# Side-chain changes in a nanobody designed against Vibrio HxsD

The surface covered by the nanobody was a largely helical face of HxsD, a His-Xaa-Ser system protein from Vibrio, together with an adjoining loop. It combined a hydrophobic patch with several acidic and basic side chains. All structures and binding effects described here were computed, and experiments might show something different.

Target sequence (possibly a single domain of the protein): MDVNTSPLSFDAKIYSKDALLKASYDLAKYAVFSISMKGSDLLVSIELSSPSTNYHQLCNEFRTVVNDHELRLTIDQQTRAIKETIISAALSEAGVE

Starting nanobody: QVQLVETGGGLVQAGGSLRLSCAASGRSLSRFNLAWFRQAPGTEREFVALISRDGDTNYADSVKGRFVISRDNDKNMAYLQMNSLKSEDTAIYYCGAEYAVLPRPSRRPAEYDYWGQGTQVTVSS

Predicted structure:
């Protein structure tokens, strides 16, 4: 079991806690992921759940999954802004404030 | 998250051929090990074939020499070419994807992270 390896570091100005949590959930059967903050970095400590899991491969997949979720969060924010504009227009027509 | 959709199932005469396709959306399949499993009524899901992230293949003894698994990462697809079909090949066929975080690709359904909903293959005598 590869415990006490250096945590993965993510720049908090670039990466969100939400994407880290979602990636942790997606890979939960392979490891326990613990998220903390040190200065401007989000740190992820990884404790393998099984000795059969390859630590380096898991770390690579975690980074990939985080990036996928960051992209989805960006798309969701853009879509939400359009949706909220449409809803606001509809509510104004209905007389709701 | 990866959504998988199997197509290509149907009714075919014994000795015939079918090609199953597994289309993925949401994320590229290029980093996953891919596999086909099948399940006949009243049985457990059975390993058929796998192809690793690196293209290495492995087959159940019952299909070796008749079935060919392949992948096309550019199209985000996996395929199962089934030749010389027998009545015992009748089953629902499922496409599965697993993260490549184990020493070798698994033949066990429990190790697969994403599944399609299946496509029926019926082989008539």
């Amino acid at each position: 079991m590869d415990v006490n390896t250096s945590p993965l570091s993510f720049d908090a100005k670039i990466y969100s806690k939400d994407a880290l949590l979602k990636a942790s959930y997606d890979l939960a059967k392979y490891a326990v992921f613990s998220i903390s903050m040190k200065g401007s970095d989000l740190l992820v400590s990884i404790e393998l759940s099984s000795p059969s899991t390859n630590y380096h491969q898991l770390c690579n997949e975690f980074r990939t999954v985080v990036n996928d979720h960051e992209l989805r969060l960006t798309i969701d924010q853009q879509t939400r802004a359009i949706k909220e504009t449409i809803i606001s227009a509809a509510l104004s027509e209905a007389g709701v404030e | 998250q990866v959504q998988l959709v199997e197509t290509g199932g149907g009714l075919v005469q014994a000795g015939g051929s079918l090609r199953l396709s597994c289309a993925a959306s949401g994320r590229s399949l290029s980093r996953f090990n891919l596999a086909w499993f099948r399940q006949a009524p009243g049985t457990e899901r059975e390993f058929v074939a796998l192809i690793s992230r690196d293209g290495d293949t492995n087959y159940a003894d019952s299909v070796k020499g008749r079935f060919v698994i392949s992948r096309d990462n550019d199209k985000n697809m996996a395929y199962l070419q089934m030749n010389s079909l027998k009545s015992e090949d009748t089953a629902i066929y499922y496409c599965g994807a697993e993260y490549a975080v184990l020493p070798r690709p698994s033949r066990r359904p429990a190790e697969y992270d994403y599944w399609g909903q299946g496509t029926q293959v019926t082989v008539s005598s």

Residues were numbered sequentially along each chain, without an antibody numbering scheme. In the starting model, Tyr99 and Val101 of the binder's third complementarity-determining region (CDR3) covered target Leu27, Tyr30, Leu58 and Val65, while binder Asp113 paired with target Lys29. Binder Arg31 and Arg53 formed salt bridges with target Glu61, as did binder Arg27 with target Asp68. Each variant was made from, and compared with, the best design up to that point, termed the template.

## R27M + P103A

R27M + P103A left predicted affinity about the same, and the template was kept. In CDR1, Arg27 had lain against target Asp68 in a salt bridge, whereas methionine found no lasting partner. In CDR3, Pro103 had rested on target Ser52, and alanine made a backbone-to-backbone hydrogen bond there instead. Either both changes mattered little or their effects cancelled.

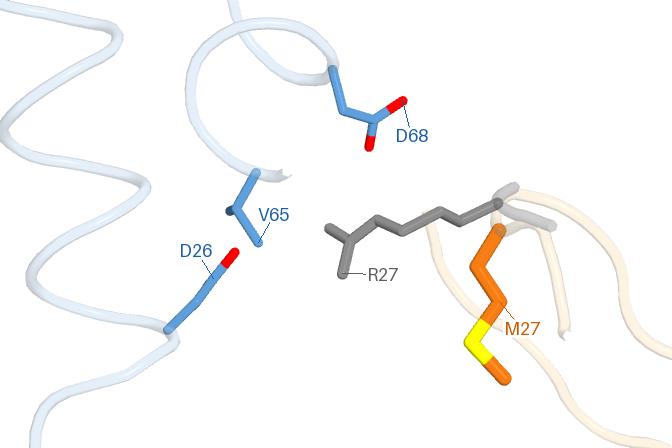
R27M with target Asp26, Val65 and Asp68, showing the old side chain in gray, the new one in orange and target residues in blue. The close-ups each come from a single predicted structure, whose polar contacts are dashed; only those that persist from model to model count as bonds in the text.

## V101P + D113W

V101P + D113W was predicted to diminish binding greatly. Binder Val101 had nestled among target Tyr30, Thr53, Gln57, Leu58 and Glu61, with a backbone hydrogen bond to target Asn54. Binder Asp113 had paired with target Lys29 and hydrogen-bonded to target Tyr30. The variant could not be placed reliably. Proline lacks an amide hydrogen and tryptophan lacks a charge, so either could have removed a polar anchor.

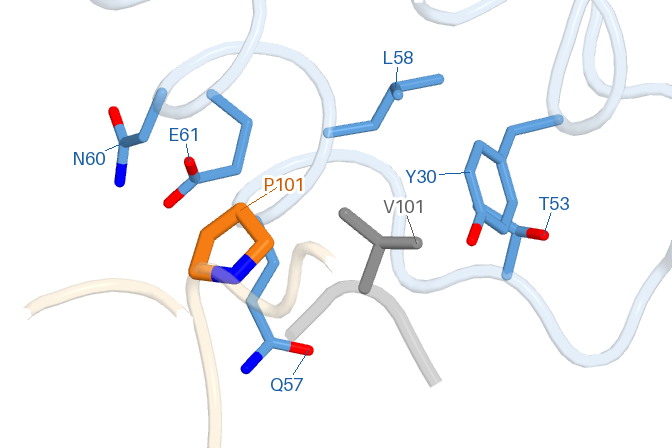
V101P superimposed on the template's pose, with target Tyr30, Thr53, Gln57, Leu58, Asn60 and Glu61.

## A100F + E111Y

A100F + E111Y ranked far lower than the template. Both CDR3 residues had made backbone hydrogen bonds, Ala100 to target Gln57 and Glu111 to target Lys29. No dependable complex emerged with the aromatic replacements, whose rings may have obstructed this close approach of the main chain.

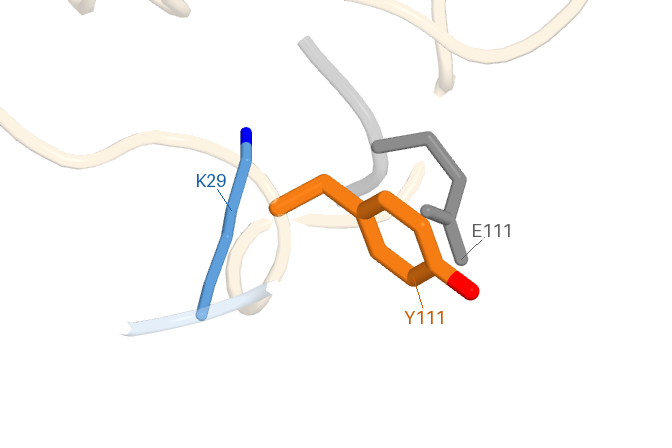
E111Y beside target Lys29.

## R27H + A110D

The predicted effect of R27H + A110D was roughly neutral, and neither change was retained. Binder His27 made a hydrogen bond to target Asp68 in place of the arginine's salt bridge, again suggesting that this charge pair was dispensable. In CDR3, Asp110 kept alanine's backbone hydrogen bond to target Lys29 without adding a salt bridge.

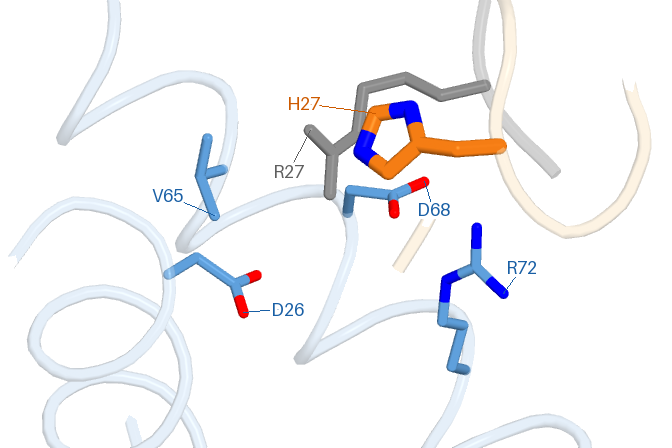
R27H with target Asp26, Val65, Asp68 and Arg72.

## V101H + Y114R

Predicted affinity decreased sharply with V101H + Y114R. Binder Val101 had occupied the patch around target Tyr30 and Leu58, while binder Tyr114 had only grazed target Asp26. The variant's position on the target was uncertain. A larger, polar imidazole plausibly suited the valine site poorly, although the new arginine may also have contributed.

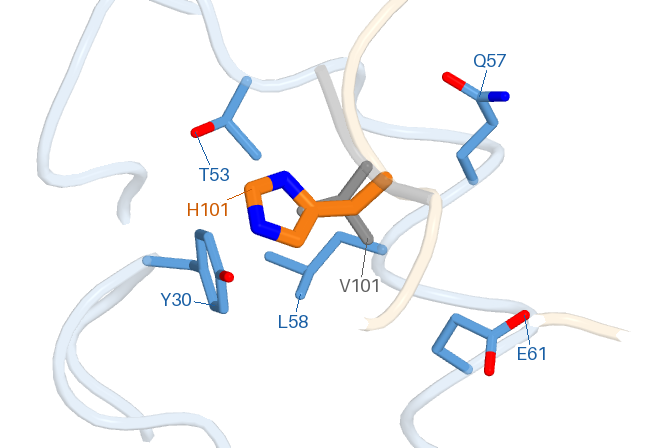
V101H superimposed on the template's pose, with target Tyr30, Thr53, Gln57, Leu58 and Glu61.

## N58D + L102I

The N58D + L102I variant was predicted to bind more weakly. Asn58 in CDR2 had made no persistent contact, and Leu102 in CDR3 had only brushed target Ser52, Thr53 and Gln57. The variant had no well-defined binding mode, a result that these sparse contacts did not explain.

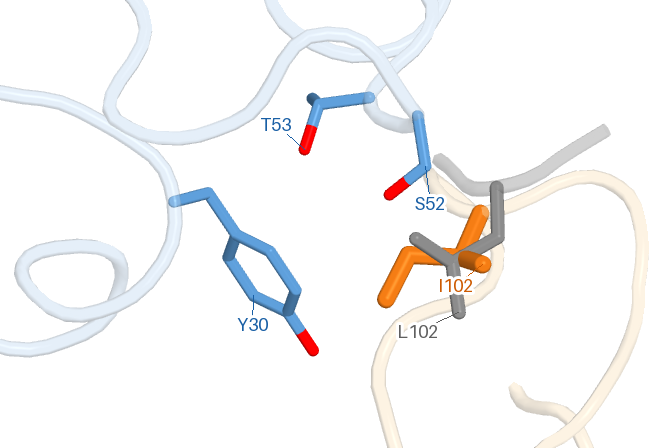
L102I with target Tyr30, Ser52 and Thr53.

## Y99I + D113W

Y99I + D113W had a strongly negative predicted effect. The ring of binder Tyr99 had spanned target Leu27, Tyr30, Glu61 and Val65, and binder Asp113 had engaged target Lys29 and Tyr30. New contacts could not be assigned with confidence. Isoleucine probably covered less of the patch, and tryptophan could not supply the salt bridge. Both variants containing D113W fared badly, but neither isolated it.

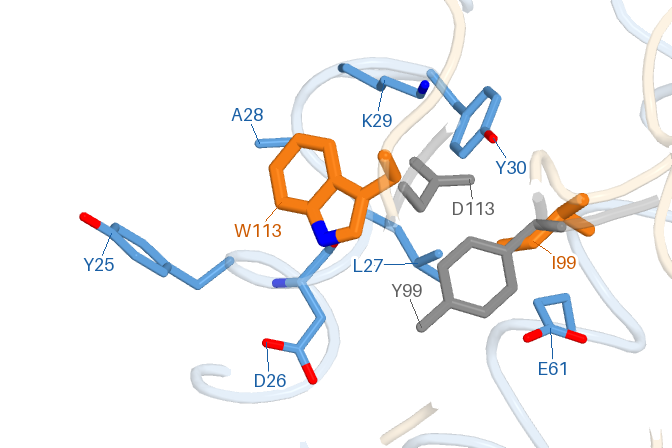
Y99I + D113W with target Tyr25, Asp26, Leu27, Ala28, Lys29, Tyr30 and Glu61.

## A110E + E111G

A110E + E111G was predicted to boost binding, and this variant became the template. Both CDR3 positions made backbone hydrogen bonds to target Lys29 before and after, so the contacts did not account for the gain. Glycine may have let the loop settle more easily around the lysine, while Glu110 preserved a negative charge nearby.

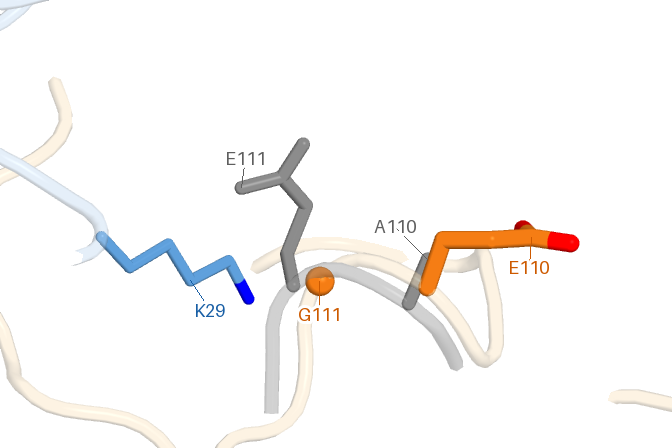
A110E + E111G beside target Lys29.

## V101I + L102I

V101I + L102I ranked lower than the new template. There, binder Val101 had fitted against target Tyr30, Thr53, Leu58 and Glu61, and binder Leu102 against target Thr53. Although both changes preserved hydrophobicity, the variant could not be positioned reliably. An extra carbon at 101 or a shifted branch at 102 may have spoiled a close fit.

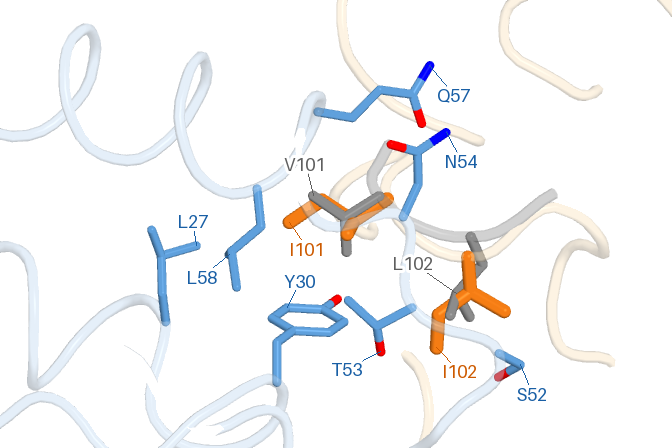
V101I + L102I with target Leu27, Tyr30, Ser52, Thr53, Asn54, Gln57 and Leu58.

## F32Y + R53S

The F32Y + R53S variant was predicted to bind much more weakly. Phe32 in CDR1 had no regular partner on the target, whereas Arg53 in CDR2 had formed a salt bridge with target Glu61. The modelled complex became uncertain. Short, neutral serine could not replace that bridge, and the added hydroxyl at 32 might have disturbed the binder's own loops.

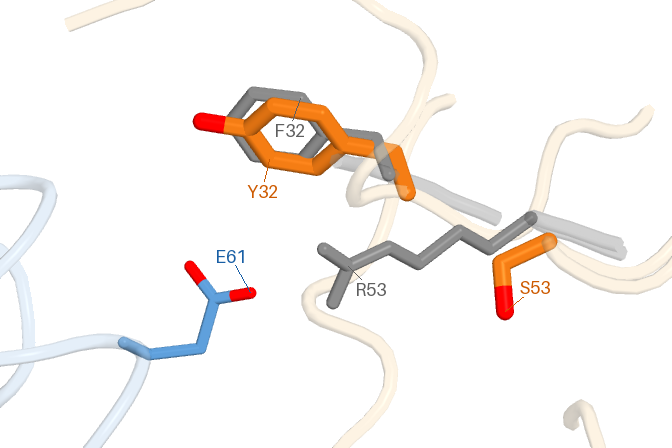
F32Y + R53S with target Glu61.

## R53A + G111D

Predicted affinity decreased with R53A + G111D. Binder Ala53 lost the arginine's salt bridge to target Glu61 and gained nothing in its place, while binder Asp111 kept the backbone hydrogen bond to target Lys29. The missing charge pair was the simplest explanation, though giving up glycine may also have carried a cost.

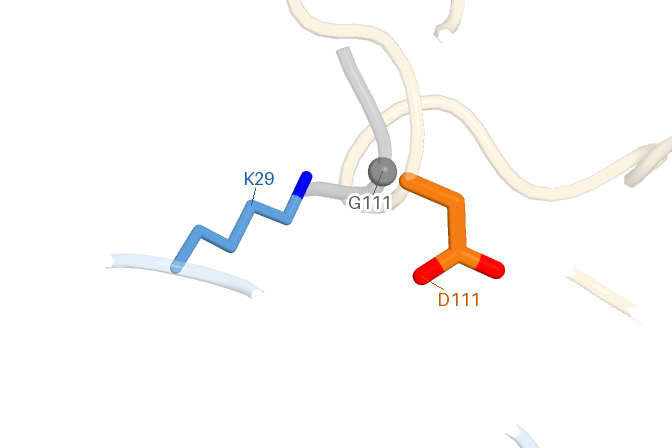
G111D beside target Lys29.

## V101K + P103W

V101K + P103W ranked far lower. Binder Val101 had sat against target Tyr30 and Leu58, and binder Pro103 had only skimmed target Ser52. No trustworthy arrangement was found for the variant. Burying a charged lysine in a hydrophobic site is generally costly, and the bulk of tryptophan may have compounded the problem.

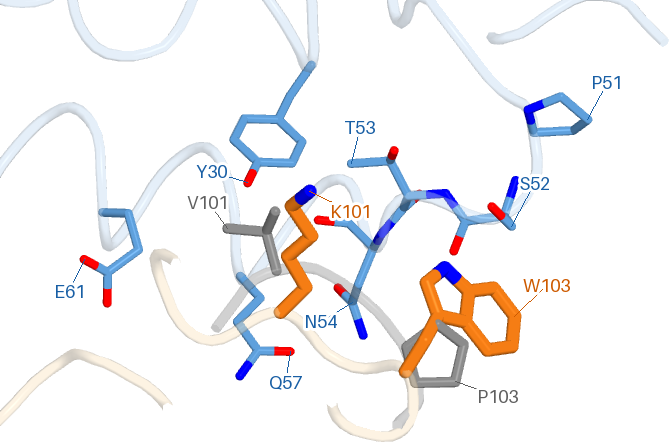
V101K + P103W superimposed on the template's pose, with target Tyr30, Pro51, Ser52, Thr53, Asn54, Gln57 and Glu61.

## R31F + A100L

R31F + A100L was predicted to diminish binding severely. Arg31 in CDR1 had lain along target Glu61 and Thr64, forming a salt bridge with the former, and binder Ala100 had lightly touched target Gln57. The variant's contacts were unresolved. Two hydrophobic replacements probably matched this polar stretch of helix poorly.

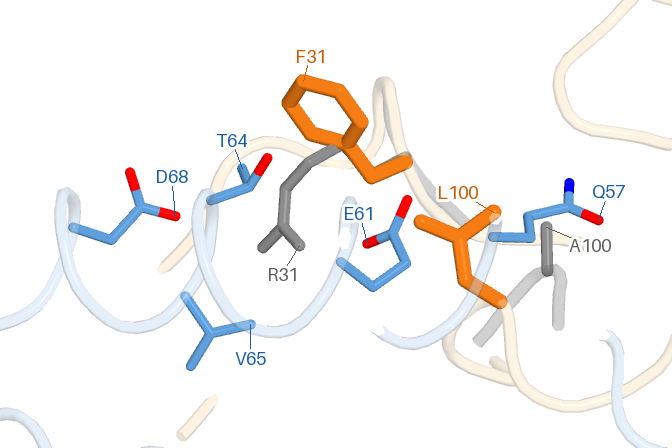
R31F + A100L superimposed on the template's pose, with target Gln57, Glu61, Thr64, Val65 and Asp68.

## R31K + G111Y

The predicted effect of R31K + G111Y was strongly negative. Binder Arg31 had paired with target Glu61, and the backbone of binder Gly111 with target Lys29, but the variant had no reliable placement. Lysine kept the charge while lacking arginine's broad hydrogen-bonding group. Tyrosine at 111 had accompanied a large loss before, however, so a strict need for arginine was not established.

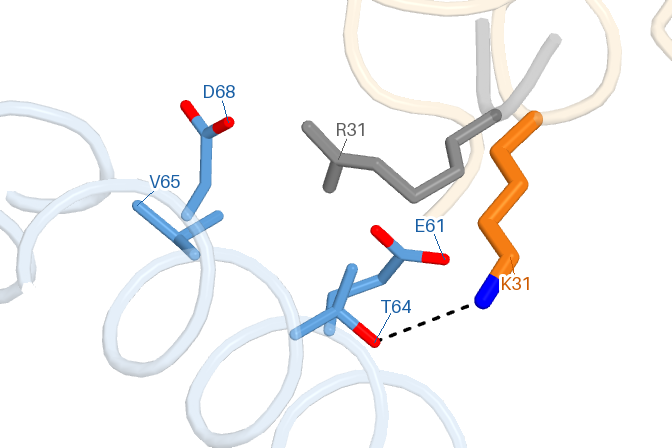
R31K with target Glu61, Thr64, Val65 and Asp68.

## P103I + Y112H

The P103I + Y112H variant was predicted to bind more tightly and became the template. Where proline had hardly reached target Ser52, binder Ile103 formed a backbone-to-backbone hydrogen bond with it and leaned against target Ser52 and Asn54. Binder His112, like the tyrosine, made only marginal contact with target Lys29, and binder Val101 lost its packing against target Thr53. Alanine at 103 had made the same hydrogen bond in a neutral variant, so the added packing or the histidine may have mattered too.

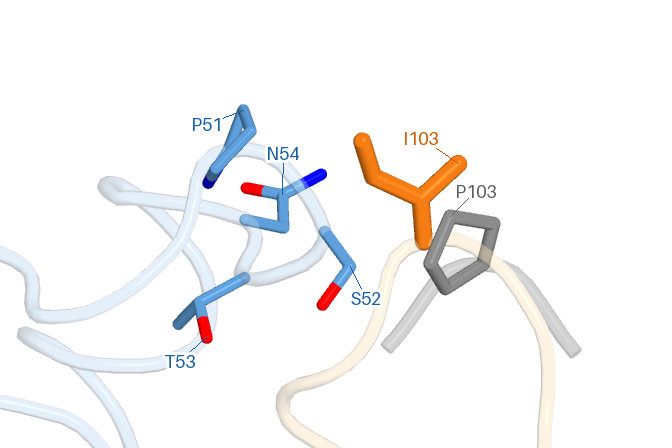
P103I with target Pro51, Ser52, Thr53 and Asn54.

## G111Q + Y114W

G111Q + Y114W ranked lower. Binder Gln111 retained the backbone hydrogen bond to target Lys29, and neither aromatic residue at 114 engaged the target consistently. Elsewhere, backbone hydrogen bonds were lost between binder Gly26 and target Arg72 and between binder Glu110 and target Lys29. The larger side chains may have shifted how the nanobody sat.

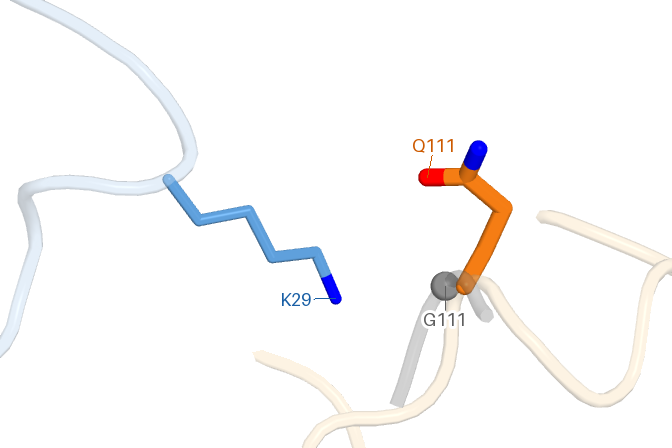
G111Q beside target Lys29.

## E98A + I103K

Predicted affinity increased with E98A + I103K, and both changes were retained. Binder Lys103 kept isoleucine's contacts, added packing against target Thr53 and hydrogen-bonded to the backbone of target Pro51. Its long chain and terminal amine appeared well suited to this polar loop. In CDR3, Ala98 gave up a faint contact with target Tyr30, and removing a negative charge near an acidic surface might also have helped. Binder His112 gained a backbone hydrogen bond to target Lys29, while binder Tyr99 no longer rested against target Glu61.

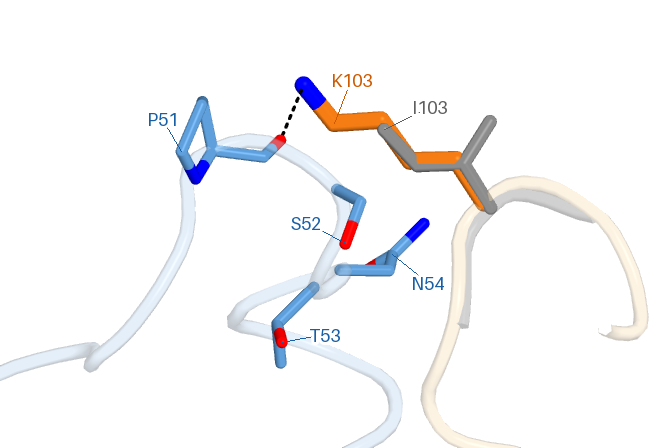
I103K with target Pro51, Ser52, Thr53 and Asn54.

## E98A + P103K + A110E + E111G + Y112H

The best design overall carried these five changes, all in CDR3. It ranked far higher than the starting nanobody, and its interface was predicted with confidence.

Final nanobody: QVQLVETGGGLVQAGGSLRLSCAASGRSLSRFNLAWFRQAPGTEREFVALISRDGDTNYADSVKGRFVISRDNDKNMAYLQMNSLKSEDTAIYYCGAAYAVLKRPSRRPEGHDYWGQGTQVTVSS

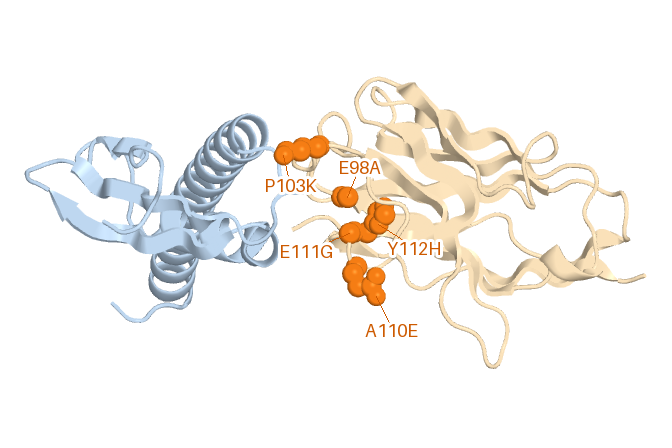
The whole final complex, with the target in pale blue, the binder in pale orange and side chains that differ from the start as orange spheres.

## What the predictions favored

Because changes always came in pairs, preferences at single positions remained inferences. The predictions favored a CDR3 core of aromatic Tyr99, compact hydrophobic Val101 and Leu102, gathered around target Tyr30. Complementary charges flanked this core, with binder Arg31 and Arg53 on target Glu61 and binder Asp113 on target Lys29. Binder position 27 was more tolerant.

Predicted gains came at the margins of the core. Target Lys29 was held by the backbone of the binder's 110–112 segment, where the preferred sequence was glutamate, glycine and histidine. The target loop from Pro51 to Asn54 was best matched by a residue at binder position 103 that could both pack and hydrogen-bond, with lysine ranking highest in the company of Ala98.

The predictions argued against replacing binder Val101 with proline or with larger or polar residues, and against removing the charges at binder positions 31, 53 and 113. They also disfavored variants with isoleucine at binder position 99 or 102, added bulk at 100, or a side chain in place of glycine at 111.